Editing a nanobody against an NTF2-related export protein

A helix-borne glutamine stood out at the binding site on the target, an NTF2-related export protein from Strongyloididae, because it was hydrogen bonded to the backbone of the starting nanobody's CDR1. All structures and binding effects described here came from computation, not measurement.

Target sequence: MANEKYISVDEKVCEAATNFSRLFFHSFDGKRGALIQMFTLDNPTFVFNGQPYQGYDSIKQFLHDHPDTDHSINVLDGHQVDFNMGYTDPIHMVCSGRVRSGKCVKPFTSTFLLVKEDGLHRAKAVQMRYLY

Starting nanobody: EVQLLESGGGEVQPGGSLRLSCAASGFIFSDFIMSWYRQAPGKQREWVSHIVFDLMPNYAESVKGRFTISRDNAKNTLYLQMSSLRAEDTAVYYCARWEDKGGRFRIVWGQGTLVTVKP

Predicted complex (target, then binder):
Amino acid sequence: MANEKYISVDEKVCEAATNFSRLFFHSFDGKRGALIQMFTLDNPTFVFNGQPYQGYDSIKQFLHDHPDTDHSINVLDGHQVDFNMGYTDPIHMVCSGRVRSGKCVKPFTSTFLLVKEDGLHRAKAVQMRYLY
Amino acid sequence: EVQLLESGGGEVQPGGSLRLSCAASGFIFSDFIMSWYRQAPGKQREWVSHIVFDLMPNYAESVKGRFTISRDNAKNTLYLQMSSLRAEDTAVYYCARWEDKGGRFRIVWGQGTLVTVKP
């Protein structure tokens, strides 16, 4: 009984993380202008290669100026966080894989804090690093 | 200018079905997350369903298994197929789109279409 409940919660979190990551990188690579919709309504953050971008205008400009990319995810982990931060259904998600940018293919890693707003998980915080 | 025009509401008996439509104009429809919300008399507006671009829809628990959201990007139209309707589904149903205005997200609403499920 306890194992079934615990496994069921883990399966829902894994499904949410998988669905979010596929949509996020599909949008990042093919619908970049629409990607801002996957961020929270209130003051999201994005850190790229150590450079922080705070709030919608900063993130929109970064996304607009960022080169064309094609991300492939090799590893994805997600888990429920239980911090009492006032967020609904918070999930910490870590992914890694490879990204093609121009003629170069590089490893990347990214972490996300997801929160749920009106039935939709959105990114509250993203850190992303391309590796050389 | 963004416009969202709902239609298809009406009166229906319990267990009945309705299909709501939302005609959208003034924006690139396929680029937006689209949603349905509803507001019952005397209650706060509540989320019903969303569809994220061309991918998996999601539903409020109270309507899961009975309502189906879909979109036709060629016709700029959002749909909500409602079945097994219950008295508690009586509400004004709103088509909704997210908008970024002045560095803030806003939800743009249609005018709404009334669904009445007779007791």
């Amino acid at each position: 009984m306890a194992n079934e409940k615990y496994i069921s919660v883990d399966e829902k979190v894994c499904e949410a993380a998988t669905n979010f990551s596929r949509l996020f990188f599909h949008s990042f690579d093919g619908k970049r202008g629409a990607l801002i919709q996957m961020f929270t309504l209130d003051n999201p953050t994005f850190v790229f290669n150590g450079q922080p971008y705070q709030g919608y205008d900063s993130i929109k400009q970064f996304l607009h100026d960022h080169p064309d990319t094609d991300h492939s995810i090799n590893v994805l982990d997600g888990h429920q966080v239980d911090f009492n931060m006032g967020y609904t259904d918070p999930i910490h998600m870590v992914c890694s894989g490879r990204v093609r940018s121009g003629k170069c293919v590089k490893p990347f890693t990214s972490t996300f804090l997801l929160v749920k707003e009106d039935g939709l998980h959105r990114a509250k915080a993203v850190q992303m690093r391309y590796l050389y | 200018e963004v416009q969202l025009l709902e239609s298809g509401g009406g009166e229906v008996q319990p267990g009945g079905s309705l299909r709501l439509s939302c005609a959208a104009s003034g924006f690139i429809f396929s680029d937006f997350i689209m949603s349905w919300y509803r507001q019952a008399p005397g209650k706060q507006r509540e989320w019903v369903s969303h569809i994220v671009f061309d991918l998996m829809p999601n539903y409020a628990e109270s309507v899961k298994g009975r309502f189906t959201i879909s979109r036709d990007n060629a016709k700029n139209t959002l749909y909500l197929q409602m079945s097994s309707l219950r008295a508690e589904d009586t509400a004004v149903y709103y088509c909704a789109r997210w908008e970024d205005k002045g560095g803030r997200f806003r939800i743009v609403w249609g005018q709404g279409t009334l669904v009445t499920v007779k007791p």

Numbering ran sequentially along each chain and followed no antibody scheme. The glutamine, target Q37, met binder D31 and I33, and D31 also formed a salt bridge with target K31. CDR2 covered target L23, A34 and L120, while CDR3 reached target L41, Y56, K60 and R122. The binder's framework residues Y37 and W47 held target D118. Each round edited the template, meaning the best design so far.

Round 1 tried V52L, which was predicted to bind better than the starting template. In CDR2, valine had touched target L23, and leucine reached L120 as well. The longer hydrophobic side chain plausibly bridged the two target leucines. Nearby, binder F53 gained target Q37, and binder D54 replaced L55 against L23. The edit was kept.

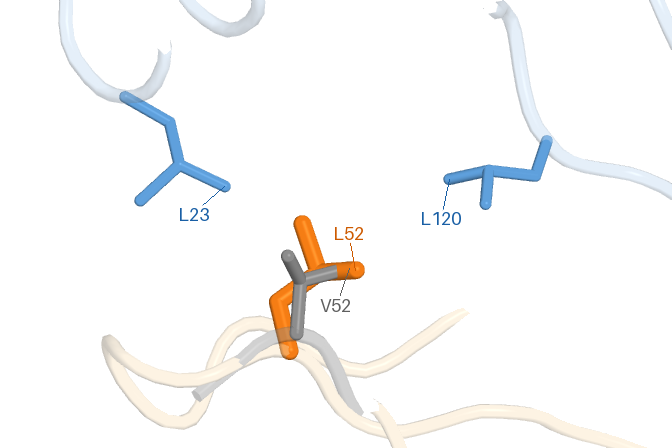
V52L beside target L23 and L120, with the old side chain gray, the new one orange and target residues blue. The close-ups each come from a single predicted structure, whose polar contacts are dashed; the text counts only contacts that most of the models share.

In round 2, F53S+G103V+F105W yielded a much looser predicted binder than the template. Binder F53 had rested against target L23, A34 and Q37, and F105 in CDR3 against target L41 and Y56, while G103 only grazed target D57. The variant could not be placed reliably. Trading a ring for a small polar serine may have uncovered a hydrophobic patch, but that edit was not isolated.

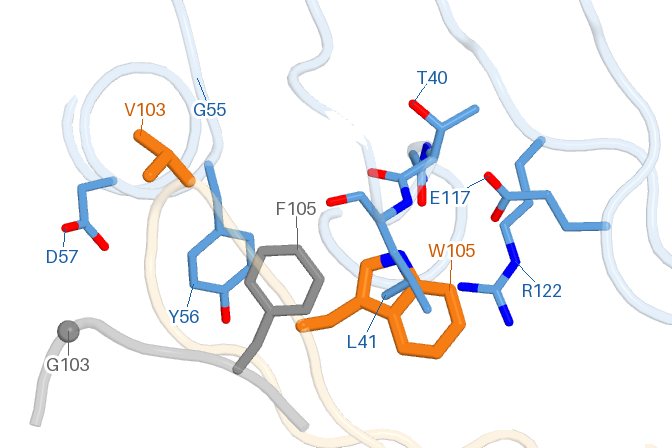
F105W and G103V overlaid on the template pose, near target L41, Y56 and D57.

In round 3, the binder carrying S30E+F53L+N58R showed a large loss of predicted affinity against the template. Binder S30 had hydrogen bonded through its backbone to target K31, and N58 in CDR2 to the backbone of target G119. No dependable pose emerged. Losing the F53 ring or putting a long arginine in place of the compact asparagine could each have contributed.

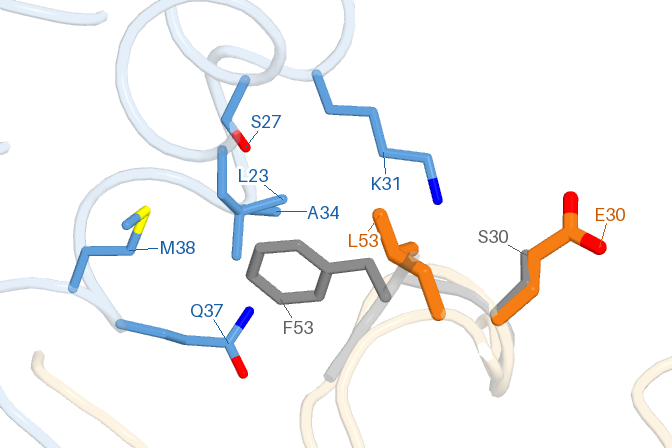
F53L and S30E overlaid on the template pose, near target L23, K31, A34 and Q37.

Round 4's F32Y+W98L was expected to leave the binder far less able to bind. F32 in CDR1 had only brushed target Q37, whereas W98 in CDR3 had spread over target I36, Q37, L41 and Y56. With the new arrangement uncertain, removal of the broad tryptophan ring seemed the likelier cause.

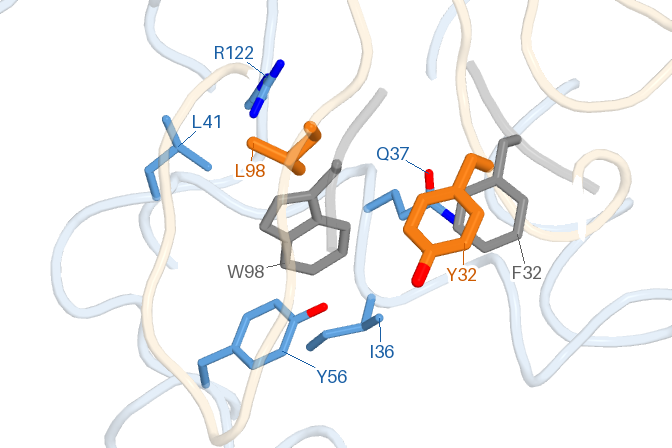
W98L and F32Y with target I36, Q37, L41 and Y56.

In round 5, the binder bearing D31E+F32R+I33V was predicted to engage the target far less tightly than the template. These edits rewrote the CDR1 stretch that had paired with target K31 and offered its backbone to Q37. Glutamate preserved the charge, so altered reach or loop shape may have mattered, as might an arginine near the target lysine. No trustworthy pose was available to decide.

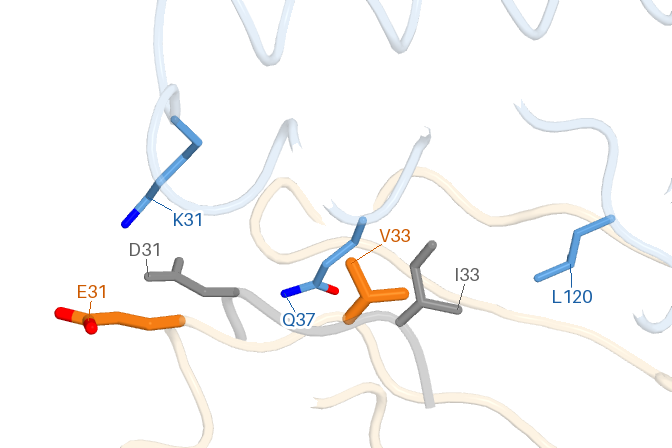
D31E and I33V with target K31, Q37 and L120.

Round 6 tried I33V+L52V+F53Q, which was computed to bind far worse than the template. The variant found no settled position. It undid the leucine that had reached target L120 and put a polar amide where F53 had covered target L23 and A34, so weaker hydrophobic packing was a reasonable guess. Shortening I33, whose backbone had met target Q37, could also have played a part.

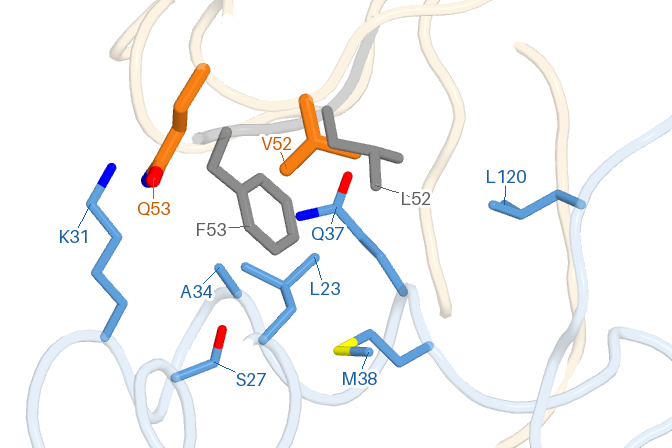
F53Q and L52V overlaid on the template pose, near target L23, A34, Q37 and L120.

In round 7, I33T+D100P+F105I yielded a far looser binder in the prediction. Binder D100 in CDR3 had lain against target Y56 and formed a salt bridge with K60. Proline removed that charge and may have constrained the loop, while the other edits altered residues facing target Q37, L41 and Y56. The new contacts could not be resolved.

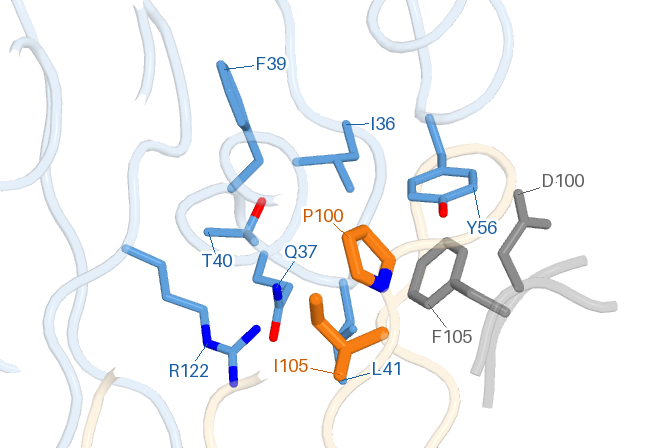
F105I and D100P overlaid on the template pose, near target I36, Q37, L41 and Y56.

In round 8, the binder carrying W98L alone showed a large drop in computed affinity from the template. It had no reliable pose, and the edit was enough to account for round 4. In this CDR3, leucine apparently could not replace tryptophan's coverage of target I36, Q37, L41 and Y56.

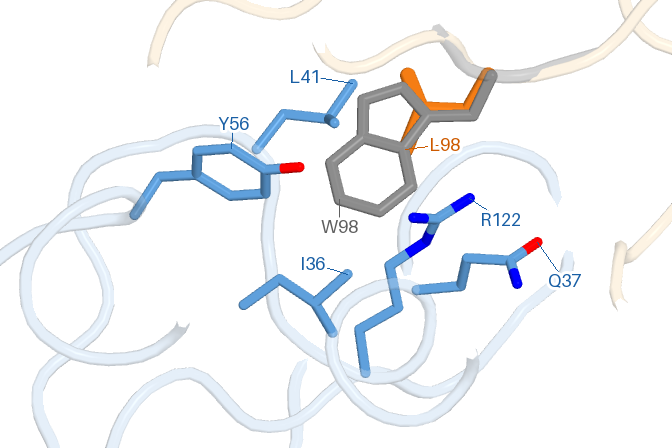
W98L overlaid on the template pose, near target I36, Q37, L41 and Y56.

Round 9's H50Y+D54Y was expected to leave the binder less able to bind. In CDR2, H50 had leaned on target L120 and D54 on target L23. The bulkier tyrosines may have crowded this face, although the modelled placement was too uncertain to show it.

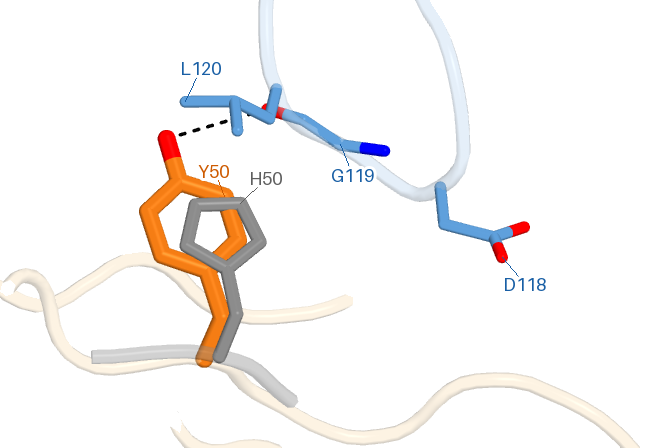
H50Y with target D118, G119 and L120.

In round 10, the binder bearing D100N+G103I was predicted to engage much less tightly than the template. Binder D100 had sat near both the like-charged target D57 and the oppositely charged K60, so neutralizing it would remove an attraction along with a repulsion. Isoleucine at 103 may also have strained a turn suited to glycine. No credible pose separated these ideas.

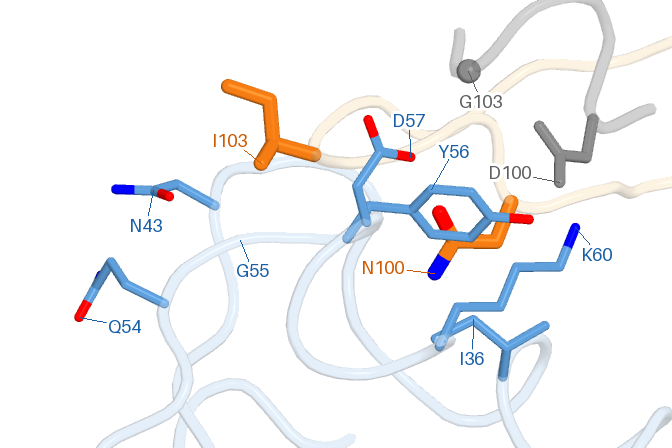
D100N and G103I overlaid on the template pose, near target N43, Y56, D57 and K60.

Round 11 tried I33L+D100I+F105I, which was predicted to bind far worse than the template. As in round 7, the edits removed the charge facing target K60 and the ring on L41 and Y56, and changed a residue bonded to Q37. Aliphatic side chains seemed poor substitutes in this combination, though the pose was undetermined. The template still carried only V52L.

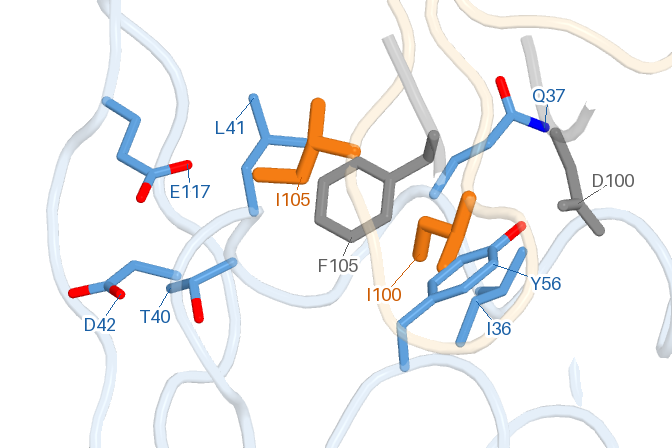
F105I and D100I overlaid on the template pose, near target I36, Q37, L41 and Y56.

In round 12, F32Y+P57T yielded a tighter predicted binder. Position 32 still only skimmed target Q37, and position 57 in CDR2 had no lasting contact before or after, so direct contacts did not explain the gain. Elsewhere, binder L55 settled on target L23 and H26 as D54 left L23, and binder D100 no longer sat close to target D57. A small adjustment of the loops was one possible reason. Both edits were kept.

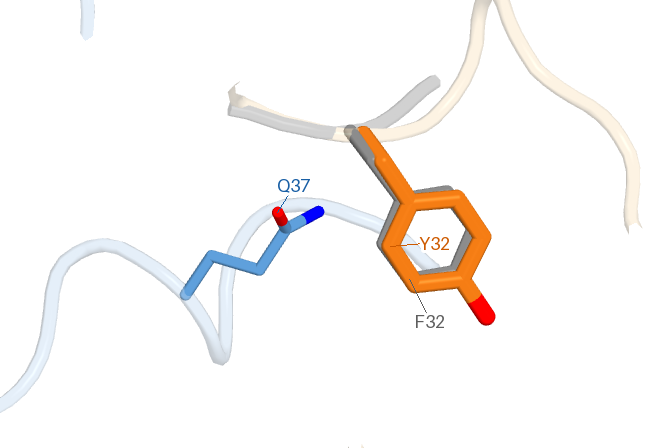
F32Y beside target Q37.

In round 13, the binder carrying E99S+I107Y showed a gain in predicted affinity over the template. In CDR3, I107 had scarcely reached target D118, whereas tyrosine hydrogen bonded to target R122. S99 lightly touched target Q37, where glutamate had made no stable contact. Binder W98 traded target Y56 for L120, R106 replaced F105 against target L41, and D100 held target K60 by a backbone hydrogen bond instead of a salt bridge. Tyrosine's polar tip plausibly suited this charged edge, though the edits were not separated. Both entered the template.

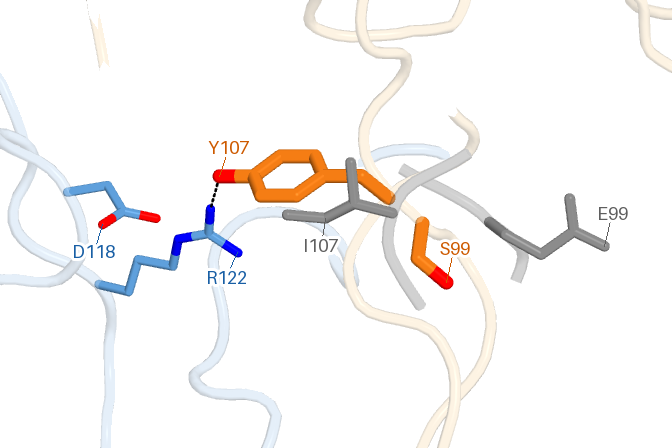
I107Y and E99S with target D118 and R122.

Round 14's H50L+L55G+F105A was expected to leave the binder better able to bind. L50 kept histidine's packing against target L120 but lost its hydrogen bond to the D118 backbone. G55 gave up target L23 and H26, while A105 nestled against target L41 and Y56, where phenylalanine had by then only grazed L41.

The pose shifted, bringing binder I33 against target Q37 and W47 against L120, with a backbone pairing between W47 and D118. Binder S30 and Y37 lost their hydrogen bonds. Smaller side chains may have allowed a better overall seating, and all three edits were carried forward.

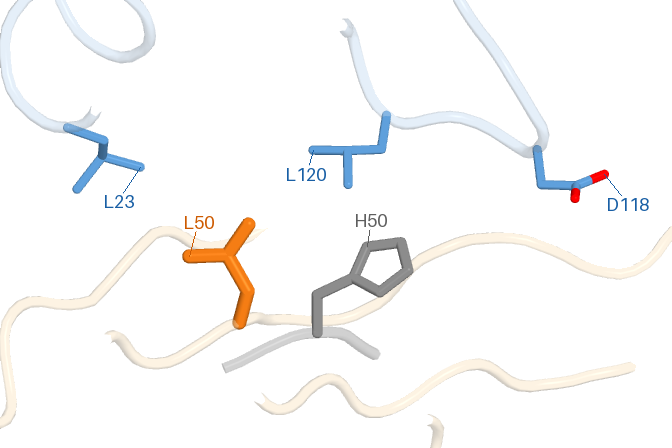
H50L with target L23, D118 and L120.

In round 15, the binder bearing L50H+D100F+R106G was predicted to engage less tightly than the template. H50 lay against target G119 and L120. F100 met target Y56 and D57 but forfeited the salt bridge to K60, and position 106 stayed marginal to target L41. The pose moved, restoring the hydrogen bonds of binder S30 and Y37 while W47 lost target L120. The lost charge pair, the histidine or a more flexible CDR3 could each have been responsible.

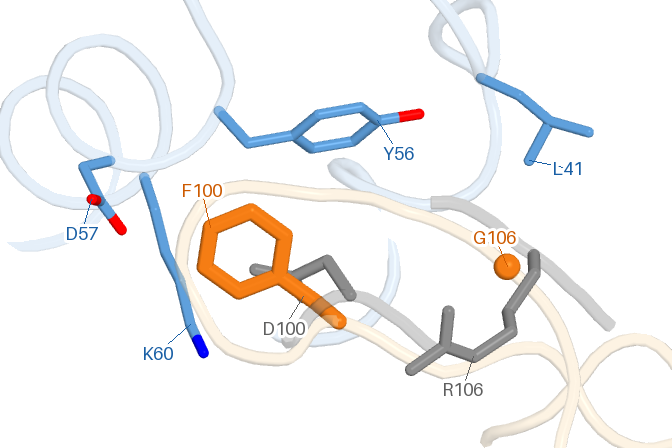
D100F and R106G with target L41, Y56, D57 and K60.

Round 16 tried Y32F+L50H+S99E, which was computed to bind worse than the template. Y32 had by now packed against target Q37, which phenylalanine hardly reached, and position 99 had no steady partner either way. H50 regained its hydrogen bond to the target D118 backbone, and the pose moved much as in round 15. Both setbacks shared L50H, suggesting without proving that leucine better suited the spot beside target L120. The template stayed unchanged.

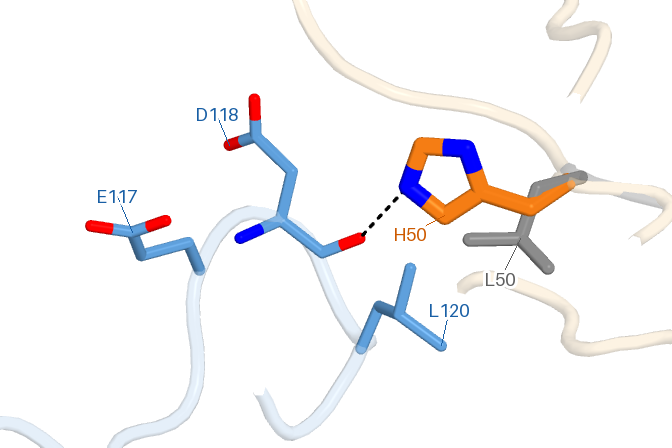
L50H near target E117, D118 and L120, with the earlier binder overlaid on the new pose.

In round 17, W98L+D100F+K101S yielded a tighter predicted binder than the template. W98 had covered target I36, Q37 and Y56, whereas L98 touched just L41. In a shifted pose, F100 spread across target I36, Q37, L41 and Y56. It replaced the salt bridge to K60 with a backbone hydrogen bond and removed the like charge beside D57. S101 brushed target Y56, D57 and K60, where lysine had made no lasting contact.

The ring at 100 appeared to take over the surface that tryptophan vacated, which could explain why variants carrying only one of W98L and D100F had fared poorly. A contribution from K101S could not be excluded. All three were kept.

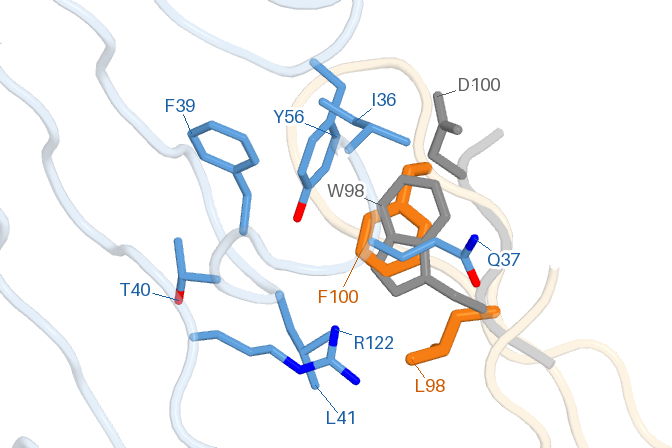
D100F and W98L with target I36, Q37, L41 and Y56.

The round 17 design was the best overall and was predicted to bind far better than the start, with a confidently modelled interface. It carried F32Y+H50L+V52L+L55G+P57T+W98L+E99S+D100F+K101S+F105A+I107Y.

Final sequence: EVQLLESGGGEVQPGGSLRLSCAASGFIFSDYIMSWYRQAPGKQREWVSLILFDGMTNYAESVKGRFTISRDNAKNTLYLQMSSLRAEDTAVYYCARLSFSGGRARYVWGQGTLVTVKP

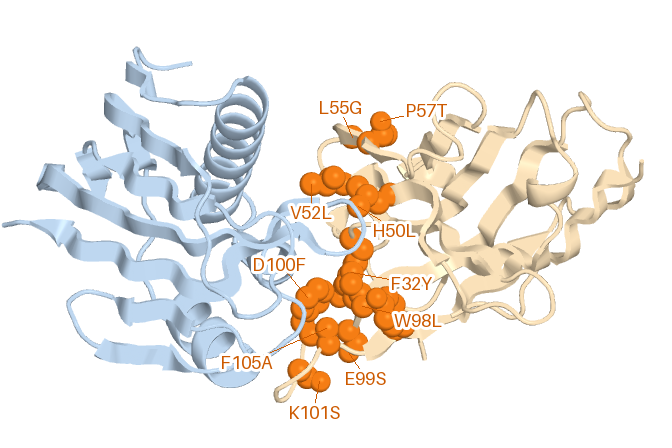
The final complex, with the target pale blue, the binder pale orange and side chains that differ from the start as orange spheres.

The predictions favored a binder that covered two largely hydrophobic patches. Target L23, A34 and L120 were best served by leucines at binder 50 and 52 and phenylalanine at 53. The surface around target I36, Q37, L41 and Y56 called for an aromatic ring from CDR3, either W98 or, in the best design, F100 beside a smaller L98, with alanine fitting at 105.

Around these patches, the favored design kept polar anchors: acidic D31 at target K31, the CDR1 backbone at target Q37, N58 at target G119, and Y37, W47 and Y107 at target D118. Binder R104 paired with target D42, and the backbones of G102, G103 and A105 bonded to those of target Y56, N43 and L41.

The clearest thing to avoid was removing the ring at 98 without supplying another. The predictions also disfavored combinations that replaced binder I33, F53 or G103, or put tyrosine or a restored histidine at 50, although none of those edits was tested alone.